# An antibody Fv against a DUF4242 domain-containing protein from Rhodobacterales

Target sequence: MDLYIIRRHGIWSNEDELAATNEKSLQVGQEMQDRLRWIRSYAVTEEDGRIGSVCIYEASDREAIREHGQRIGAPSEDVRRAFGTAVKREDPEPVTAV

Starting Fv, with heavy chain (HC) and light chain (LC) each numbered sequentially: VH: QVQLQESGPGLVAPSQSLSITCTVSGFSHSLGAINWVRQPPGKGLEWLGMISSTGGTTYNSALKSRLSISKDNSKSQVFLKMNSLHTDDTARYYCARAFFLIWKYWGQGTTLTVSS VL: DIVLTQSPASLSASVGETVTITCRASGNIGVFLAWYQQKQGKSPQLLVYYTDSLADGVPSRFSGSGSGTQYSLKINSLQPEDFGSYYCQHSTWSTATFGGGTKLEIK

Folding the sequences together gives this model.
């Protein structure tokens, strides 16, 4: 299996939409566990205030990633296969709010 | 640092109403939902309800008729209200923040005693 | 509504032992199961989320597993600080429920 990076730019209007997608993503990911495995995700605020994501999956091929995206109602616009990984430290604890 | 802290009246008579406040600091503007959980002395945890990031609410079906959850984003506060109190409502009341279904942050809890 | 049944309700074990606590769901809950530790007089502390993901700072001697309706928390090489109560939890974006708890006492 290979590592894939999936970008979803600004596809959610609010946090409740994101939360519902996340739940569906976990359900479908469980059903597809022989073809893909969720590693981590980053939720981001886009320049226009909408919510996007960067997701990291281990998957058998790009078609597994495409199928997962279709089934969760959040098809991928940008999917890249990683050819290498370097890790210097773990992700930090969540940042303090203003 | 991220913190949640509950505050409430401590002692209330039966048939009265309860209001407990969850004060949130360190992340009040981030993704997440605030859940309320109670624990009677010597017993387990019971989910009461939640308020979502956009203000939608859901409640434990057994308690729904007596519960109301609201928030004031400008004060970073979430409120649990419960009517028609019984002695069985004696418990420690917690608020907890859920993010992607991960409940990492809990308040220390506040004790409510319902006694005549 | 999902009901979670934990077993055992209480458990005694010695330091260095391995213990397993189980959680049974009344219906298929998929990946949506978490585990919490609660020390007497303290708030619950997240141990495991998404069935088998360790929360930050949780020692690797803790592990979660399961699928469908059957889930387990395993604690290898028990330490004195592991005594307390343990709860399983199922949640969705709008609902949650807890198991009845397991009290772990260290001999």
């Amino acid at each position: 299996m290979d590592l894939y990076i999936i970008r979803r730019h600004g596809i959610w209007s609010n946090e409740d939409e994101l939360a519902a997608t996340n739940e569906k993503s976990l359900q479908v990911g469980q059903e597809m566990q022989d073809r893909l495995r969720w590693i981590r995700s980053y939720a981001v605020t886009e320049e226009d205030g909408r919510i996007g994501s960067v997701c990291i999956y281990e998957a058998s091929d790009r078609e597994a990633i495409r199928e997962h995206g279709q089934r969760i109602g959040a098809p991928s616009e940008d999917v890249r296969r990683a050819f290498g990984t370097a890790v210097k430290r773990e992700d930090p604890e969540p940042v303090t709010a203003v | 640092q991220v913190q949640l802290q509950e505050s409430g009246p401590g002692l209330v008579a039966p048939s009265q109403s309860l209001s407990i406040t969850c004060t949130v600091s360190g992340f009040s503007h981030s993704l997440g939902a605030i859940n309320w959980v109670r624990q009677p002395p010597g017993k387990g945890l019971e989910w009461l309800g939640m308020i979502s990031s956009t203000g939608g609410t859901t409640y434990n079906s057994a308690l729904k008729s007596r519960l109301s959850i609201s928030k004031d984003n400008s004060k970073s506060q979430v409120f649990l209200k419960m009517n028609s109190l019984h002695t069985d409502d004696t418990a420690r009341y917690y608020c907890a923040r859920a993010f992607f279904l991960i409940w990492k942050y809990w308040g220390q809890g506040t004790t409510l005693t319902v006694s005549s | 509504d999902i009901v979670l049944t934990q077993s055992p309700a209480s458990l005694s074990a010695s330091v260095g032992e391995t213990v397993t606590i189980t959680c049974r769901a009344s219906g298929n809950i998929g990946v949506f199961l978490a585990w919490y530790q609660q020390k007497q007089g303290k708030s619950p502390q997240l141990l495991v989320y998404y069935t088998d993901s360790l929360a930050d700072g949780v020692p690797s001697r803790f592990s979660g597993s399961g699928s469908g309706t059957q889930y387990s928390l395993k604690i290898n090489s028990l330490q004195p600080e592991d005594f307390g109560s343990y709860y399983c939890q199922h949640s969705t974006w709008s609902t949650a429920t807890f198991g009845g708890g397991t009290k772990l006492e260290i001999k």

The structures and binding effects described here are predicted by computation, and none should be taken as an experimental result.

## The heavy-chain loops, from target E15 to the C-terminal tail

Round 1 makes the replacement HC F27M, which is predicted to leave binding about the same. Neither the phenylalanine nor the methionine at this CDR-H1 position keeps a stable contact with the target, so exchanging a ring for a flexible hydrophobic chain has little to act on. The starting design remains the parent.

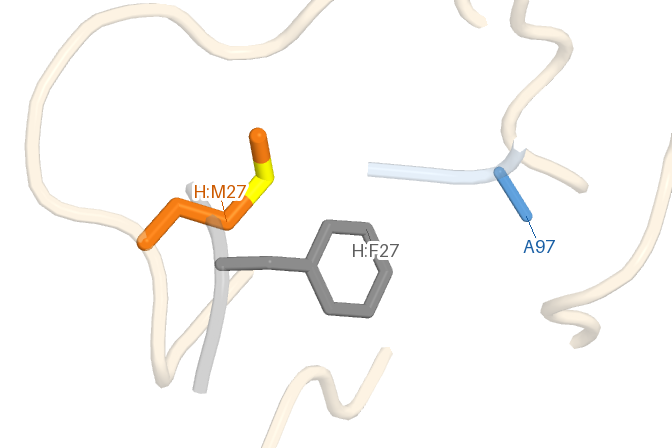
HC F27M near target A97, with the old side chain in gray, the new one in orange and target residues in blue. Here and below, any dashes link polar atoms that lie close in one sampled model; the text goes by what most predictions agree on, which may be fewer bonds.

In round 2, HC F27L/Y105F scores level with the parent. HC L27 rests against target T96, which the phenylalanine did not reliably reach. In CDR-H3, a faint contact from HC Y105 to target P94 gives way to equally faint ones from HC F105 to target T96 and A97. The pose shifts, and HC R97 gains a hydrogen bond to the backbone of target T96. These extra contacts with the tail bring no net benefit, and the pair is not kept.

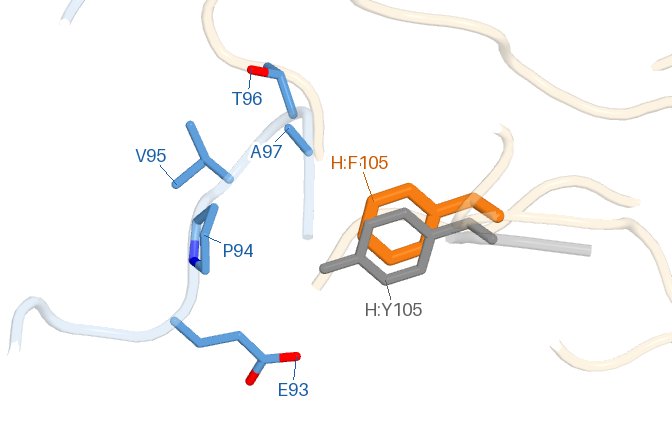
HC Y105F beside the target stretch from E93 to A97.

Round 3 tries HC S52R/T54S in CDR-H2, and the pair is predicted to be tolerated, without a gain. In the parent, both hydroxyls hydrogen-bond to target D16, and HC T54 also lies against target N14. HC S54 still bonds to that aspartate, through its backbone as well, but loses the asparagine contact. HC R52 only grazes target D16, so the salt bridge one might expect does not form. Position 54 may be enough to hold the aspartate here. The parent stays.

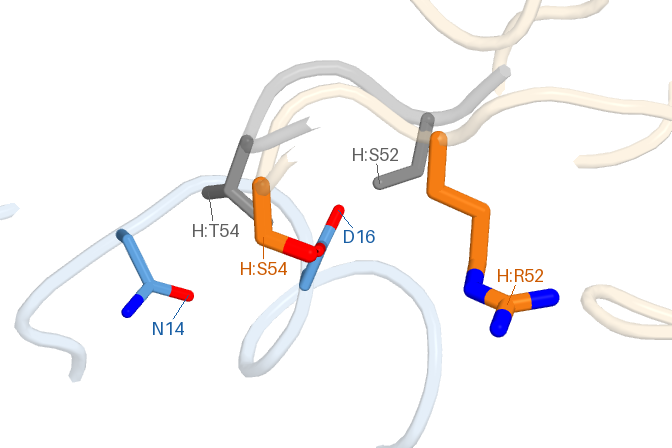
HC S52R/T54S with target N14 and D16.

Round 4 changes the residue between them, HC S53P, and this is predicted to boost binding. The serine both hydrogen-bonds to target E15 and sits against it, while the proline keeps only the close fit. Contacts alone therefore do not explain the gain. Proline restricts the backbone, and it may hold CDR-H2 in a shape that suits this end of the target helix. This variant becomes the parent.

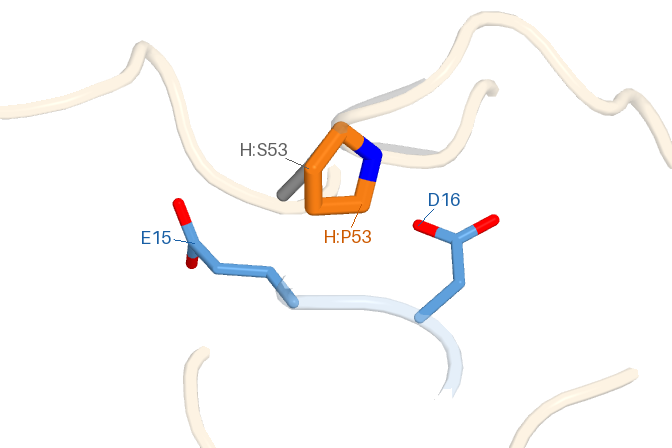
HC S53P next to target E15 and D16.

For round 5, HC H29R/R97D, the predicted effect is strongly negative. In the parent, HC H29 in CDR-H1 lightly brushes target E15 and T45, and HC R97 at the base of CDR-H3 has no lasting contact. The variant cannot be placed on the target with confidence, so there are no new contacts to interpret. The arginine may fit poorly, or the charge reversal may disturb CDR-H3 near an acidic target, but the two cannot be separated. Both are dropped.

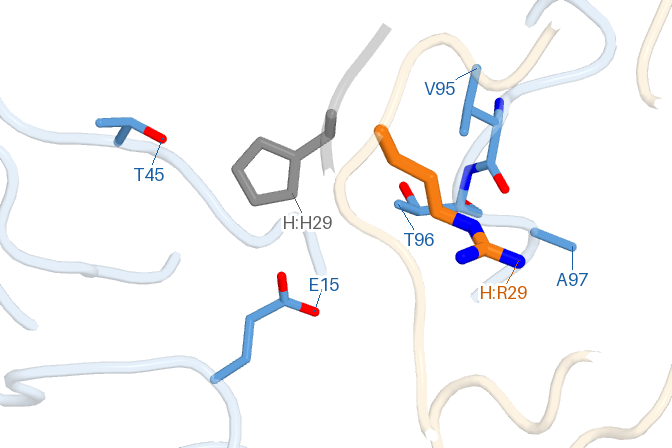
HC H29R, laid onto the parent's pose, with target E15, T45, V95, T96 and A97.

Round 6, HC H29V/S30K, also scores far below the parent and is discarded. It removes the histidine's light contacts with target E15 and T45 together with the hydroxyl of HC S30, which hydrogen-bonds to that glutamate. Again no reliable pose emerges. Lysine complements glutamate in charge, but it may be too long to stand in for a serine. Rounds 5 and 6 both remove HC H29, which casts suspicion on that loss without isolating it.

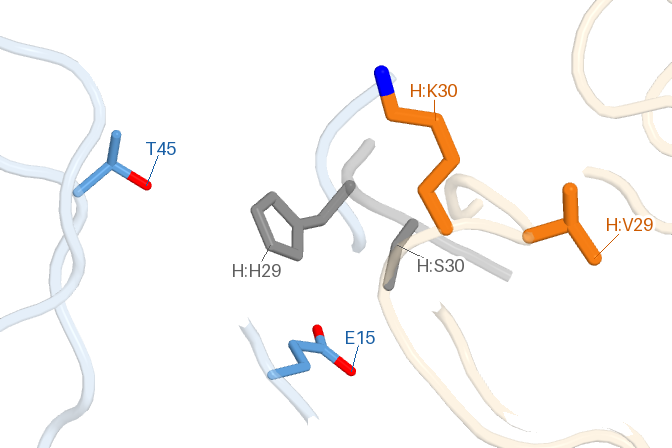
HC H29V/S30K with target E15 and T45.

## CDR-H3 and the light chain along the target helix

The single replacement in round 7, HC L101R, is predicted to be severely damaging. The leucine in CDR-H3 makes only glancing contact with target E23, and an arginine might seem a natural partner for that acid. Yet the model finds no convincing way to dock the variant. So slight a contact cannot account for the loss; perhaps the leucine supports the loop's shape, or lies where a long charged group cannot be accommodated. The leucine stays.

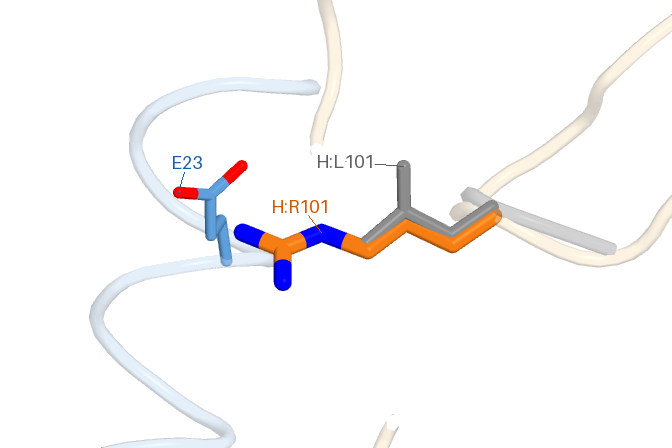
HC L101R, laid onto the parent's pose, near target E23.

With HC F99M in round 8, predicted binding is essentially unchanged. Both side chains just skim target E15, which suggests that this CDR-H3 position can do without an aromatic ring when another sizeable hydrophobic group takes its place. The replacement is not carried forward.

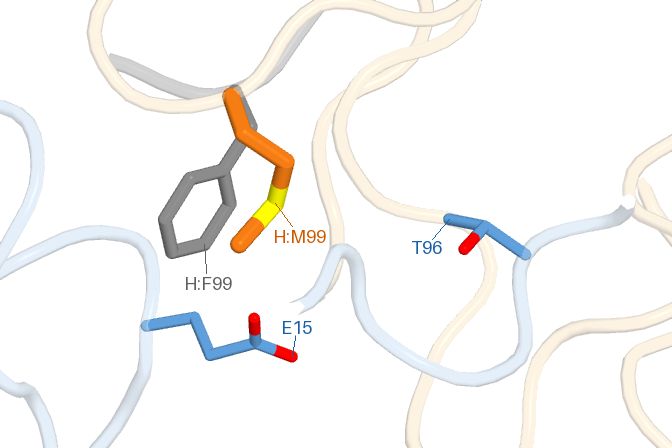
HC F99M with target E15 and T96.

Round 9 tests LC Y50F in CDR-L2, and the predicted effect is neutral. Either ring lies against target L26 in the helix and target W38 in a strand. This is a hydrophobic patch, so the ring probably does the work and the hydroxyl adds little. The parent keeps its tyrosine.

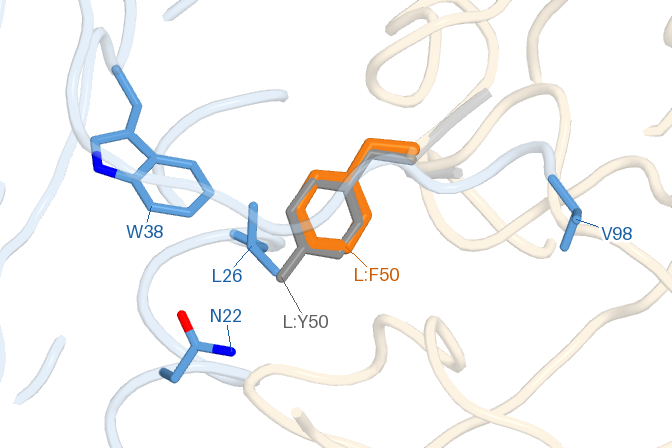
LC Y50F among target N22, L26, W38 and V98.

Round 10 combines HC F100W/LC G30N and is predicted to diminish binding. HC F100 in CDR-H3 sits against target L18 and N22, and the tryptophan keeps both while extending to target W38 and S41. In CDR-L1, the asparagine loses the glycine's slight touch on target Q30. LC V31 moves from target L26 to Q30, and LC T92 gains contact with target E23. The larger ring may push the light chain off its hydrophobic patch, or the loop may need glycine's flexibility. A wider footprint does not help here, and neither replacement is kept.

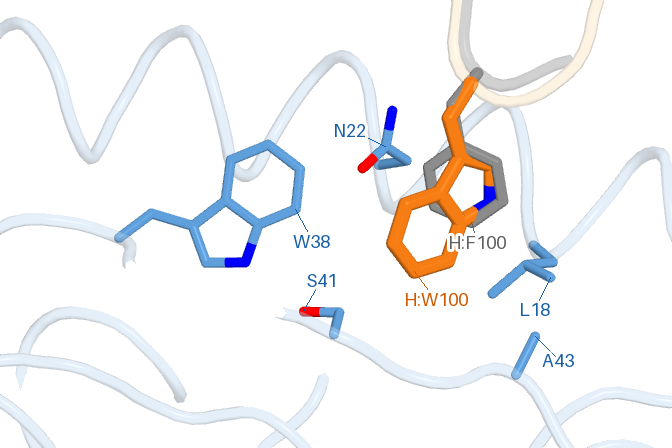
HC F100W with target L18, N22, W38, S41 and A43.

## The heavy-chain rim of the interface

HC G56K, in round 11, scores above the parent. The glycine in CDR-H2 has no persistent contact, and the lysine only just reaches target D16. That is too little to explain the result directly, but a positive charge beside target E15 and D16 could help through longer-range attraction. It also leaves the existing hydrogen-bonding side chains in place. The lysine joins the parent.

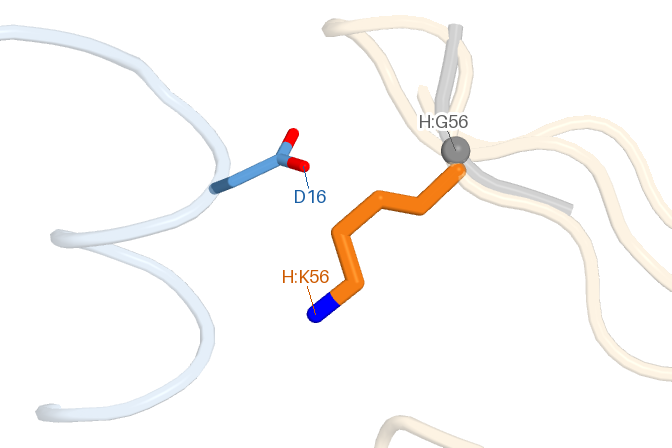
HC G56K near target D16.

Round 12 introduces HC Y105W, with no appreciable change in predicted binding. In the current parent the tyrosine lies against target A97, whereas the tryptophan makes no consistent contact. Losing it at no apparent cost suggests that the tip of the target's tail contributes little. The tyrosine is retained.

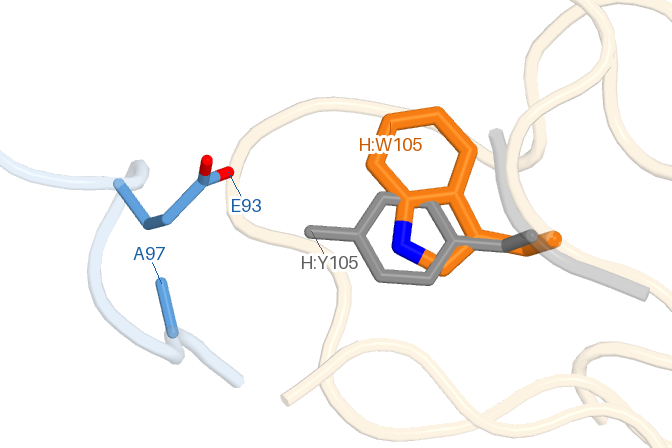
HC Y105W with target E93 and A97.

In round 13, HC F27Y scores alongside the parent, which again stays. The phenylalanine has no regular partner, and the tyrosine makes only fleeting contact with target V95 and T96. Methionine, leucine and tyrosine have now all appeared here in variants with unchanged outcomes, as one would expect of a peripheral position.

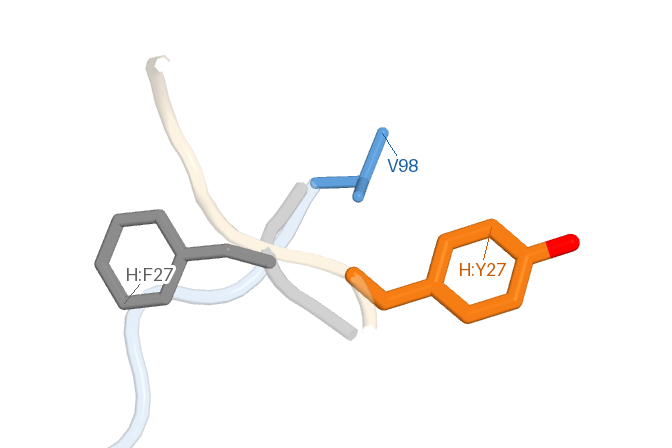
HC F27Y near target V98.

## Around target N22, E23 and E93

Round 14 brings in LC F32K/D56M, which is predicted to be advantageous. LC F32 in CDR-L1 spreads across target E23, L26 and Q27; the lysine concentrates on target E23, lying along it and forming a salt bridge. In CDR-L2, LC D56 sits at the fringe of target E93, an acid near an acid, while the neutral methionine settles against it. HC L101 also gains contact with target L26, and LC V31 loses a backbone hydrogen bond to target Q30. Both replacements make electrostatic sense on this acidic surface, and either could be responsible. They go forward together.

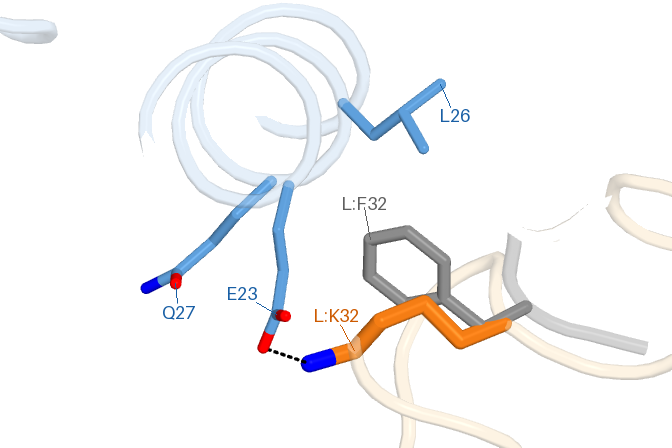
LC F32K with target E23, L26 and Q27.

Round 15, HC F100V/LC K32L, is predicted to be tolerated but no better, and is set aside. The valine keeps the contact with target N22 and gives up target L18, which HC F99 takes over. LC L32 trades the salt bridge for nonpolar contact with target E23 and L26. HC L101 shifts from target L26 to E23, and LC W93 loses touch with target D16. The salt bridge thus seems dispensable in this setting, though a loss at one position could be hiding a gain at the other.

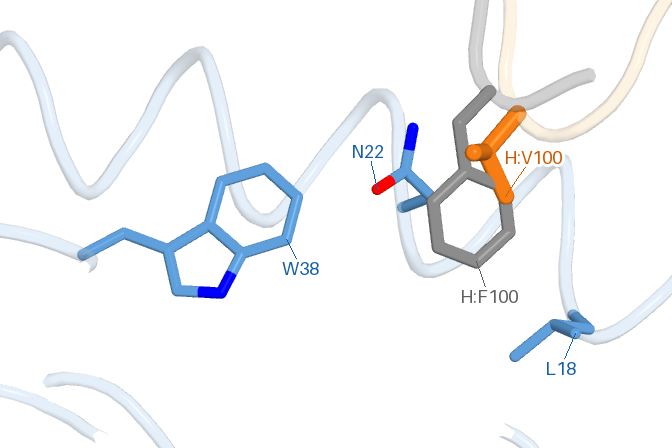
HC F100V with target L18, N22 and W38.

For round 16, HC F100V/LC S94R, the predicted effect is positive. The valine again retains target N22 and releases target L18. In CDR-L3, neither the serine nor the arginine holds a contact with the target. Elsewhere, HC K56 now forms a salt bridge with target D16, and HC L101 leaves target L26. The added positive charge may favor this acidic surface, or the smaller valine may let the Fv settle differently. Since the valine is never tried alone, neither replacement can take the credit. The pair becomes part of the parent.

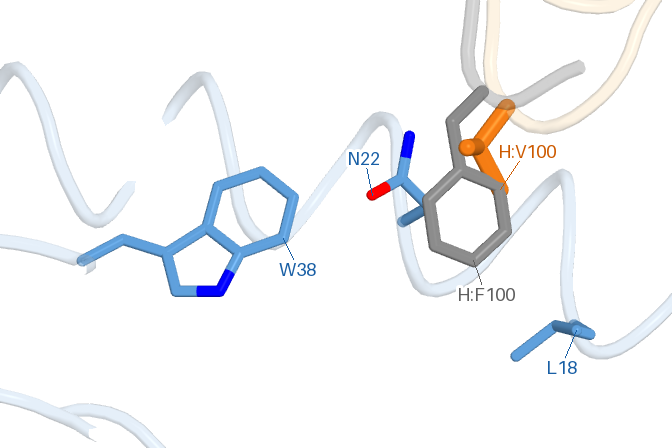
HC F100V beside target L18, N22 and W38.

## CDR-H2 at target D16

Round 17 makes HC S52D, which is predicted to diminish binding sharply. The serine's hydrogen bond to target D16 is replaced by two carboxylates at close range. HC T54 loses its backbone hydrogen bond to that aspartate and its contact with target N14, and HC S30 loses its bond to target E15. New salt bridges, from HC R97 to target E15 and from LC R94 to target D16, do not compensate. Because arginine is tolerated here in round 3, alongside HC T54S, charge repulsion is a likelier cause than size. The serine stays.

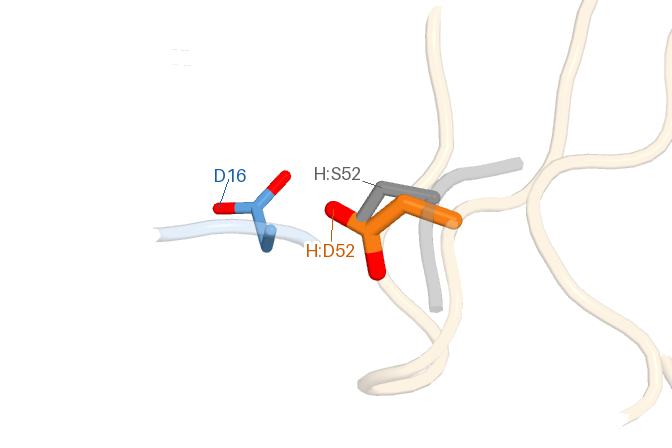
HC S52D with target D16.

## The whole interface

The best design is the one from round 16, carrying HC S53P/G56K/F100V and LC F32K/D56M/S94R. It scores far above the starting Fv, and its interface is predicted with confidence.

Final sequence: VH: QVQLQESGPGLVAPSQSLSITCTVSGFSHSLGAINWVRQPPGKGLEWLGMISPTGKTTYNSALKSRLSISKDNSKSQVFLKMNSLHTDDTARYYCARAFVLIWKYWGQGTTLTVSS VL: DIVLTQSPASLSASVGETVTITCRASGNIGVKLAWYQQKQGKSPQLLVYYTDSLAMGVPSRFSGSGSGTQYSLKINSLQPEDFGSYYCQHSTWRTATFGGGTKLEIK

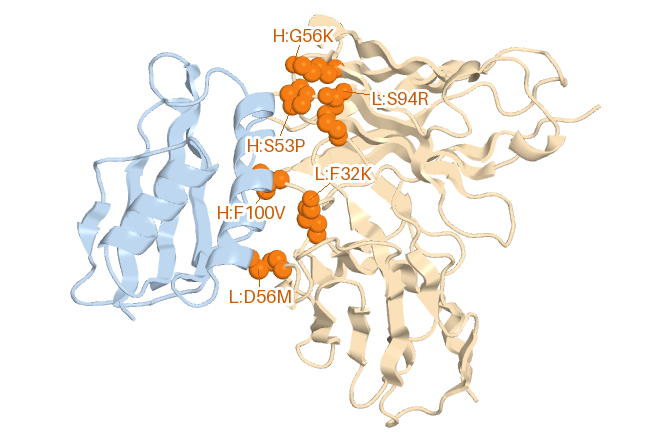
The final complex, with the target in pale blue, the Fv in pale orange and the side chains that differ from the start as orange spheres.

The predictions favor a binder that follows the target's helix and complements its acids. At target E15 and D16, that means small hydrogen-bonding side chains at HC 30, 52 and 54, proline at HC 53 and lysine at HC 56. HC H29, which ends up against target E15 and hydrogen-bonded to target T45, is best left alone.

Along the helix, the models favor mostly hydrophobic side chains: HC F99 on target L18, a modest one such as HC V100 on target N22, LC V31 on target L26 and Q30, and an aromatic ring at LC 50 against target L26 and W38. LC W93 covers target D16, A19 and A20 and bonds through its backbone to target E23, which also meets LC T92 and K32, although leucine is tolerated at LC 32 alongside HC F100V. At target E93, the favored arrangement is a salt bridge from HC K104 with a neutral residue at LC 56. Changes at HC 27 and 105, facing the tail, offer little.

The clearest things to avoid are an acid at HC 52 and arginine at HC 101. The paired results also caution against replacing HC H29 along with HC S30 or R97, and against combining a bulkier HC 100 with loss of LC G30. Positive charge is predicted to suit this target at the rim, but a nearby target acid is not reason enough to put it in place of a residue that may be holding the interface in shape.